Side-chain swaps in a nanobody against a Cyanophyceae glyoxalase

The target is a glyoxalase from Cyanophyceae: MQYAHALVTIAAVNFENLVNFYTKLLEQNPANLIPNVYAEFQLAGLRLGIFKPKQIHESEFNISANSPLSLCLEVSNLELAIAHLAFLGYPPPGEITTASHGREIYAYDPNGNRLILHQSHN

The starting nanobody, numbered sequentially along its chain, is: QVQLVESGGGLVQVGGSLRLSCVVSGSDFRIALTGWYRQAPGKRREMVADILDKDRTKYAGSVKGRFTISRDNAKKTSYLQMNNVKPEDTGVYYCRLFSATEYWGQGTQVTVSS

Backbone model:
Amino acid sequence: MQYAHALVTIAAVNFENLVNFYTKLLEQNPANLIPNVYAEFQLAGLRLGIFKPKQIHESEFNISANSPLSLCLEVSNLELAIAHLAFLGYPPPGEITTASHGREIYAYDPNGNRLILHQSHN
Amino acid sequence: QVQLVESGGGLVQVGGSLRLSCVVSGSDFRIALTGWYRQAPGKRREMVADILDKDRTKYAGSVKGRFTISRDNAKKTSYLQMNNVKPEDTGVYYCRLFSATEYWGQGTQVTVSS
């Protein structure tokens, strides 16, 4: 299989709400915004796309159980990232887990997509 | 031990002004979300204002344009400036601090009279 590029995409029926969340969370305007169609964020080492699915395809993207996929973000200050999510109205529901490699917490975007916030030891 | 101490509550005339203060001890105030909540009798506690920093503030729709939240990280203090108060602003005002753990003050009464 030959391919030119790779990115991760999130389908969002409530397109503007999810794009606004990531705009504020990442402190970055979308690079390629087509209103109510598509938005793209340029993360360090990753392209993240958000698109509004056509109505006939909406059932393809329904989540009936937790997905095994997560967006993992290495943050400089875990407590500040948690406070930022709480300010946005999406406080992480669980507790910080501490391990030999760092500390982490699970968070969720407005559509229930998992974010893993991780702060390395150092 | 984290402690939150509210002050500045009391009786205020409709259309008047009041400034609430919350002094925080025993926490890393700089990296916490802080805010003000209120509860009227028979009502649930509701958000009034939140502040992460000088550029990131949030207000309940009922108070936007009348109330201003601010913080002084050096004094570990948050402030709620209440202007043009209305009877519906009557209630107990609580200071809240959050980073990974939630902390509440004991509350200060604000009563708006005609």

All structures and binding outcomes here are computed predictions, not measurements.

1. I31L, A100L and T101R improve predicted binding over the starting design. In CDR1, Leu31 keeps the contact Ile31 makes with target Glu79 and adds Leu80. In CDR3, Ala100 meets only target Ile96, whereas Leu100 also reaches Ile82. Residue 101 has no stable contact in either form, and binder Leu33 loses target Ala83. Wider hydrophobic contact plausibly explains the gain, though no swap is isolated. This variant becomes the parent.

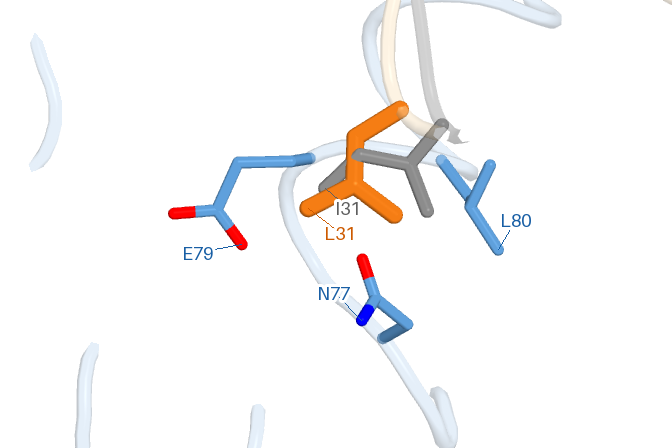
I31L beside target Asn77, Glu79 and Leu80, with the old side chain gray, the new one orange and target residues blue. Each close-up shows one of several predicted models, with close polar atoms joined by dashes; the description keeps to bonds found in a majority of the models.

2. The R30L/L33M variant is predicted to bind far worse than the parent. CDR1 residue 30 only grazes target Leu80 either way, and Met33, like Leu33, rests on target Ala86 and Phe87. Elsewhere, binder Arg56 loses its hydrogen bond to target His84, and binder Leu100 leaves target Ile82 and Ile96, suggesting a shifted fit. The parent is kept.

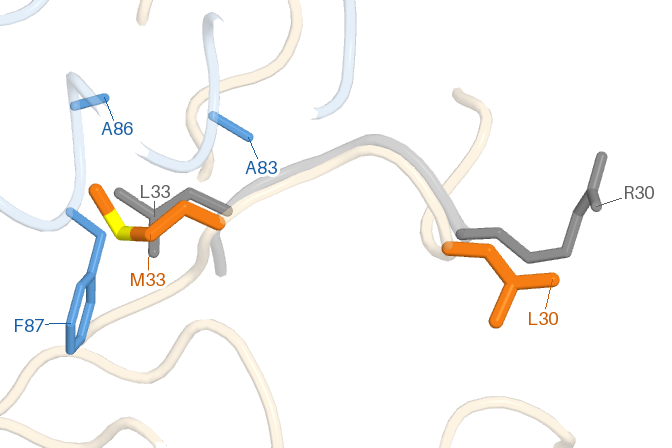
L33M and R30L, with target Ala83, Ala86 and Phe87.

3. L31Q, L33D and L52R together likely disfavor complex formation strongly. In the parent, these three leucines cover a target helix from Glu79 to Phe87, with CDR2 Leu52 against target Ala83, His84 and Phe87. The variant cannot be placed reliably and is dropped. Burying polar and charged groups on this largely nonpolar surface is probably costly.

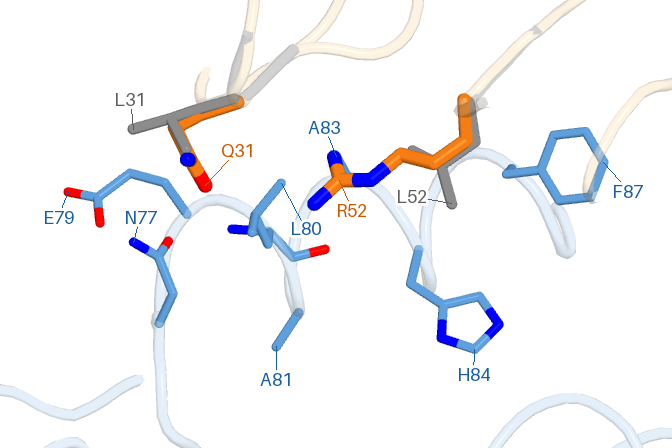
L31Q and L52R overlaid on the parent's pose, near target Glu79, Leu80, Ala83, His84 and Phe87.

4. The L31F/L33P variant is expected to bind far less tightly than the parent. No dependable pose emerges, so its contacts are unknown. Phenylalanine may crowd target Glu79 and Leu80, while proline may distort the binder's backbone beside target Ala86 and Phe87. Both leucines stay.

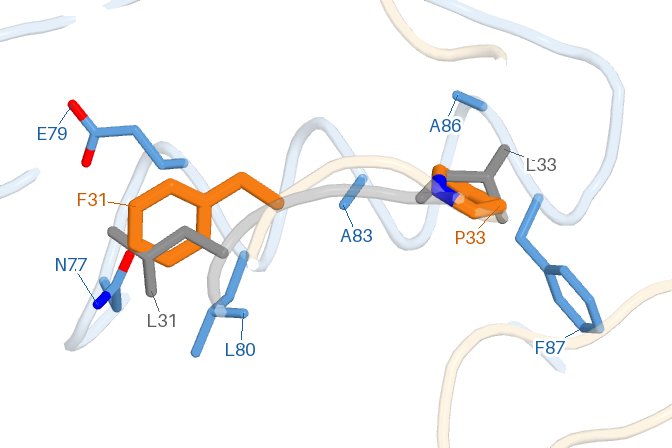
L31F and L33P, with target Glu79, Leu80, Ala86 and Phe87.

5. For F98Y with S99L, the prediction is that binding improves. In CDR3, Tyr98 lies against target Ile82, Ala86 and Pro91, as Phe98 does. Ser99 has no lasting contact in the parent, but Leu99 leans on target Glu79, presumably along the nonpolar part of its side chain. That added contact may contribute, although the two swaps are not separated. Both carry forward into the new parent.

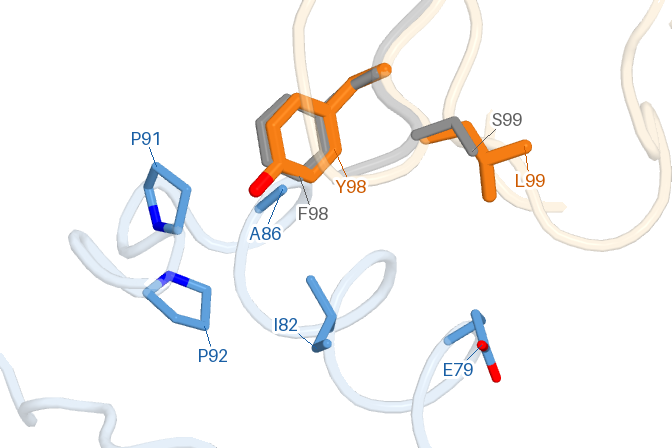
F98Y and S99L, with target Glu79, Ile82, Ala86 and Pro91.

6. After D50L and Y98F, modelled binding deteriorates sharply. The parent's Asp50, in CDR2, sits against target Phe87, but the variant has no trustworthy pose for comparison. Because earlier designs form an interface with Phe98, suspicion falls on Leu50, without proof. Neither swap is kept.

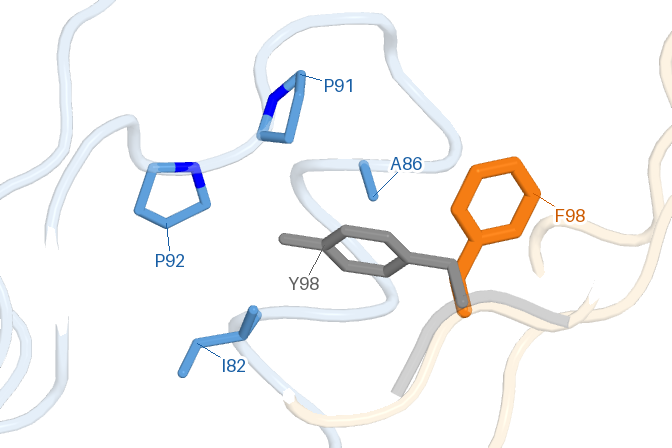
Y98F overlaid on the parent's pose, near target Ile82, Ala86 and Pro91.

7. L31Y with Y98T gives far worse predicted binding than the parent. The variant's placement is uncertain, and it is discarded. Threonine is probably too short to span target Ile82, Ala86 and Pro91 as the ring does, and binder Tyr31 may be too bulky beside target Glu79 and Leu80.

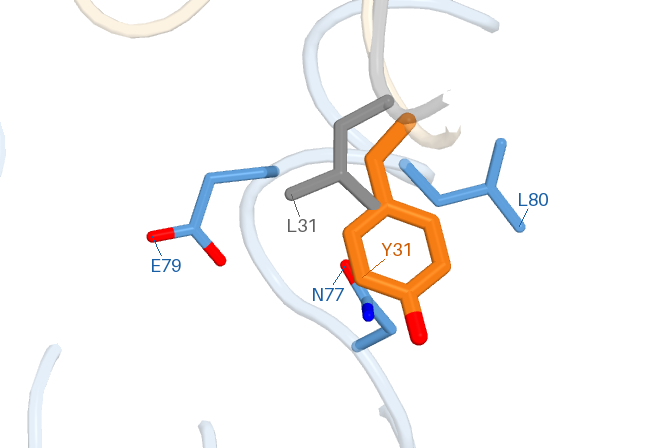
L31Y, with target Asn77, Glu79 and Leu80.

8. The D28N/L99N/L100G variant, compared with the parent, is computed to bind worse. The CDR3 leucines rest on target Glu79, Ile82 and Ile96, whereas Asn99 merely brushes target Glu79 and Ile82, and Gly100 skims target Ile82 and Gly94. Binder Leu33 regains target Ala83, binder Asp50 loses target Phe87, and CDR1 residue 28 has no stable contact either way. Reduced CDR3 packing is the likeliest cause, and the parent stands.

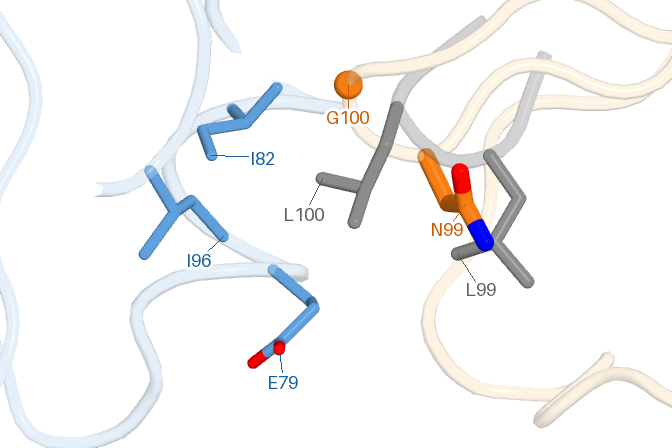
L100G and L99N, with target Glu79, Ile82 and Ile96.

9. D28N, R56S and Y98F are predicted to disfavor complex formation. In CDR2, Ser56 still meets target Phe87 but lacks the salt bridge from Arg56 to target Glu27. Binder Phe98 keeps target Ile82 and Ala86 but here loses Pro91, and binder residue 28 remains unengaged. Either loss could matter, and the swaps are not retained.

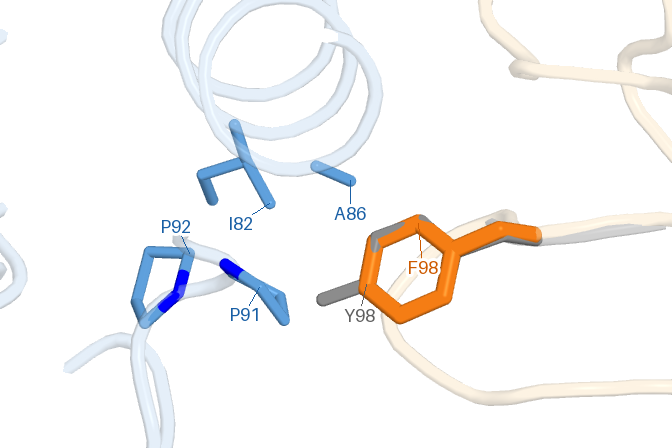
Y98F, with target Ile82, Ala86, Pro91 and Pro92.

10. The L33I/R56I variant is expected to bind much more weakly than the parent. Both original residues contact target Phe87, and the variant finds no convincing pose. Ile56 cannot form a salt bridge with target Glu27, and the β-branched Ile33 may fit the target helix less well than leucine. The parent is unchanged.

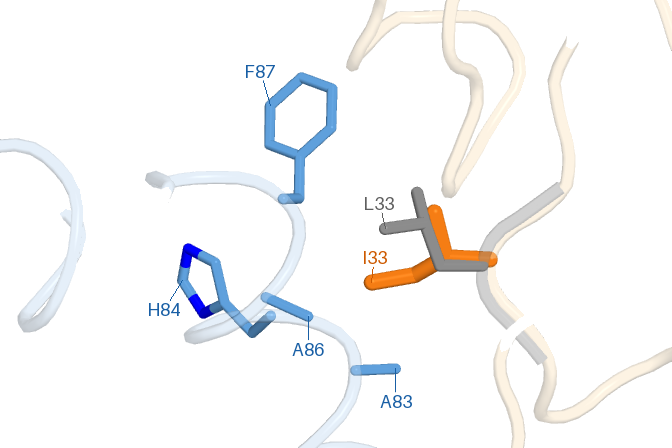
L33I overlaid on the parent's pose, near target Ala83, Ala86 and Phe87.

11. For L52F with Y98F, the computed result is that binding deteriorates. Binder Phe52 keeps target Ala83, His84 and Phe87 and adds Leu80, while binder Leu100 gains target Glu79. Binder Phe98 again loses target Pro91. The contacts do not clearly explain the decline, which shows that added contact need not mean a better fit. The variant is set aside.

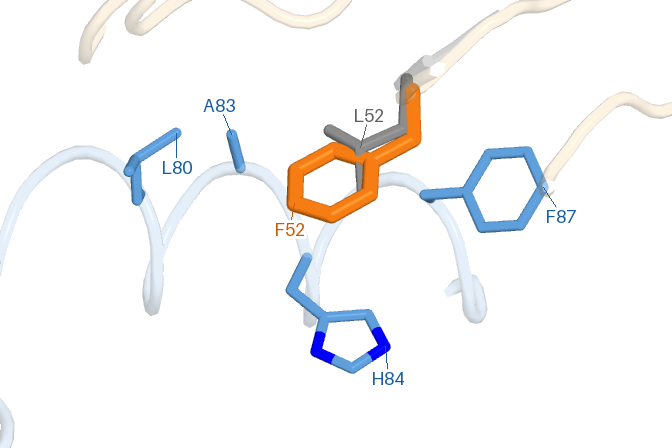
L52F, with target Leu80, Ala83, His84 and Phe87.

12. After L31E, T57I and Y98M, predicted binding falls steeply. No reliable complex is obtained. Binder Glu31 would bring a negative charge beside target Glu79, and Met98 removes the ring that covers target Ile82, Ala86 and Pro91. CDR2 Thr57 only grazes target Phe87 in the parent, so its role is unclear. None of the swaps is adopted.

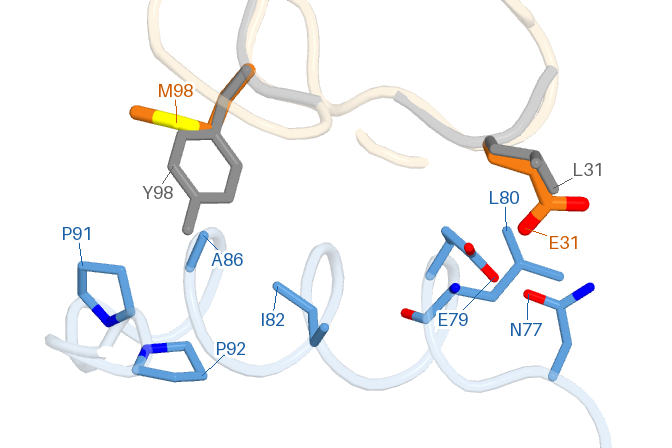
Y98M and L31E overlaid on the parent's pose, near target Glu79, Leu80, Ile82, Ala86 and Pro91.

13. L33Y with R56H gives far worse modelled binding than the parent. Binder Tyr33 still meets target Ala86 and Phe87. Binder His56 keeps target Phe87 but trades the Glu27 salt bridge for a hydrogen bond. In CDR3, Tyr98 loses target Ile82 and Leu100 loses target Ile96. Weaker charge pairing and displacement by the larger residue 33 may both contribute. The parent is retained.

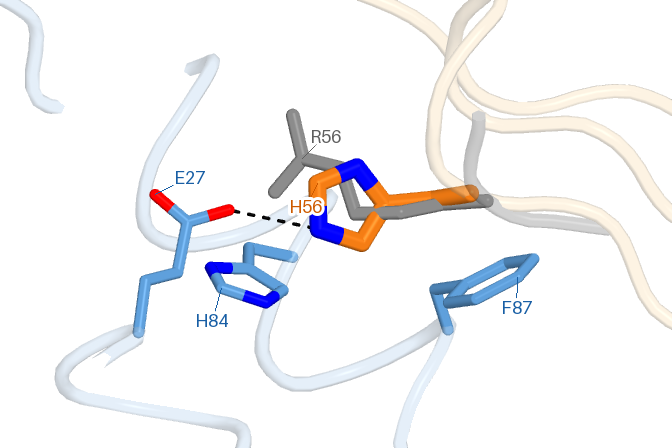
R56H, with target Glu27, His84 and Phe87.

14. The K58Y/Y98M variant, set against the parent, is predicted to bind far worse. The parent's Lys58, in CDR2, lies against target Phe87 and hydrogen-bonds to its backbone. A rigid tyrosine may not reproduce that geometry, and the binder also loses its ring at 98. Without a credible pose the causes remain uncertain, and the variant is dropped.

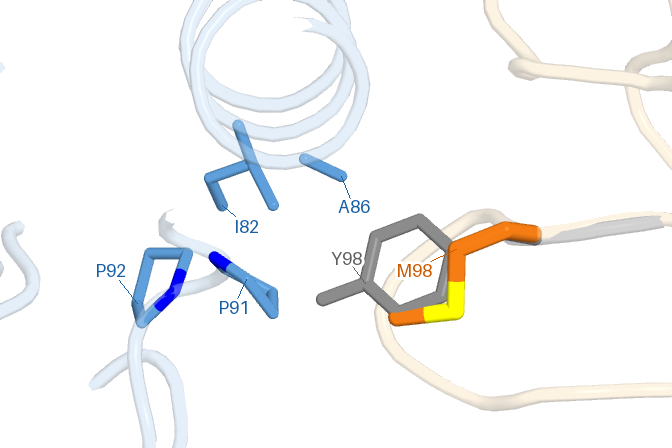
Y98M overlaid on the parent's pose, near target Ile82, Ala86 and Pro91.

15. R56K, K58R and Y98L likely disfavor complex formation by a wide margin. The variant cannot be positioned with confidence. Both positive charges survive, so the exact reach toward target Glu27 and the Phe87 backbone may matter, or losing the binder's ring at 98 may suffice. The parent stays.

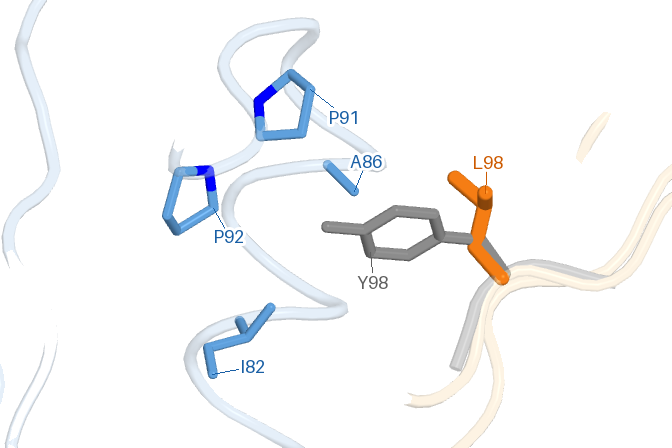
Y98L overlaid on the parent's pose, near target Ile82, Ala86 and Pro91.

16. After L33F, T57R and L99M, computed binding deteriorates greatly. The pose is unresolved. Binder Phe33 may crowd target Ala86 and Phe87, Arg57 adds charge at the edge of the interface, and Met99 replaces the leucine resting on target Glu79. Their effects cannot be separated, and none is carried forward.

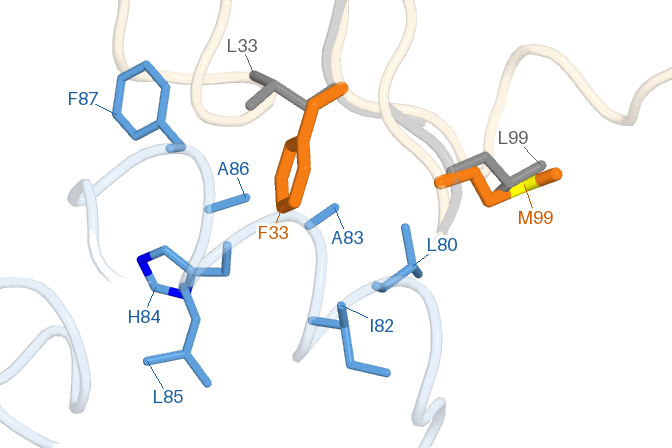
L33F and L99M overlaid on the parent's pose, near target Ile82, Ala83, Ala86 and Phe87.

The best design is the product of step 5, carrying I31L, F98Y, S99L, A100L and T101R. It is predicted to bind far better than the starting nanobody, with moderate confidence in the modelled interface.

Its sequence is: QVQLVESGGGLVQVGGSLRLSCVVSGSDFRLALTGWYRQAPGKRREMVADILDKDRTKYAGSVKGRFTISRDNAKKTSYLQMNNVKPEDTGVYYCRLYLLREYWGQGTQVTVSS

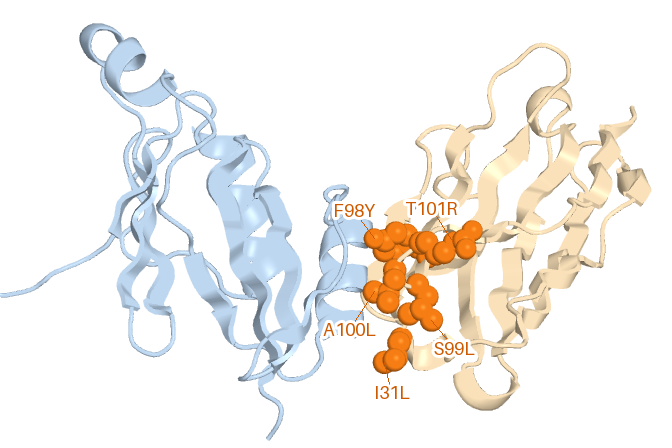
The final complex, with the target pale blue, the binder pale orange and side chains that differ from the start as orange spheres.

The predictions favor a binder that covers the target helix from Glu79 to Phe87 with mostly medium-sized nonpolar side chains. Leucine suits binder position 31 (on target Glu79 and Leu80), 33 (on Ala86 and Phe87) and 52 (on Ala83, His84 and Phe87). In CDR3, they favor tyrosine at 98 across target Ile82, Ala86 and Pro91, with leucines at 99 and 100 reaching target Glu79, Ile82 and Ile96. Around target Phe87, they favor keeping the binder's charged residues: Asp50, Arg56 with its salt bridge to target Glu27, and Lys58 with its hydrogen bond to the target backbone.

The predictions disfavor variants with polar or aromatic residues at 31 or 52, any tested replacement of Leu33, a nonaromatic residue at 98, small or polar residues at 99 and 100, or changes at 50, 56 and 58, even those that preserve charge. Because every step combines swaps, these preferences are inferred from groups of changes rather than established for single positions.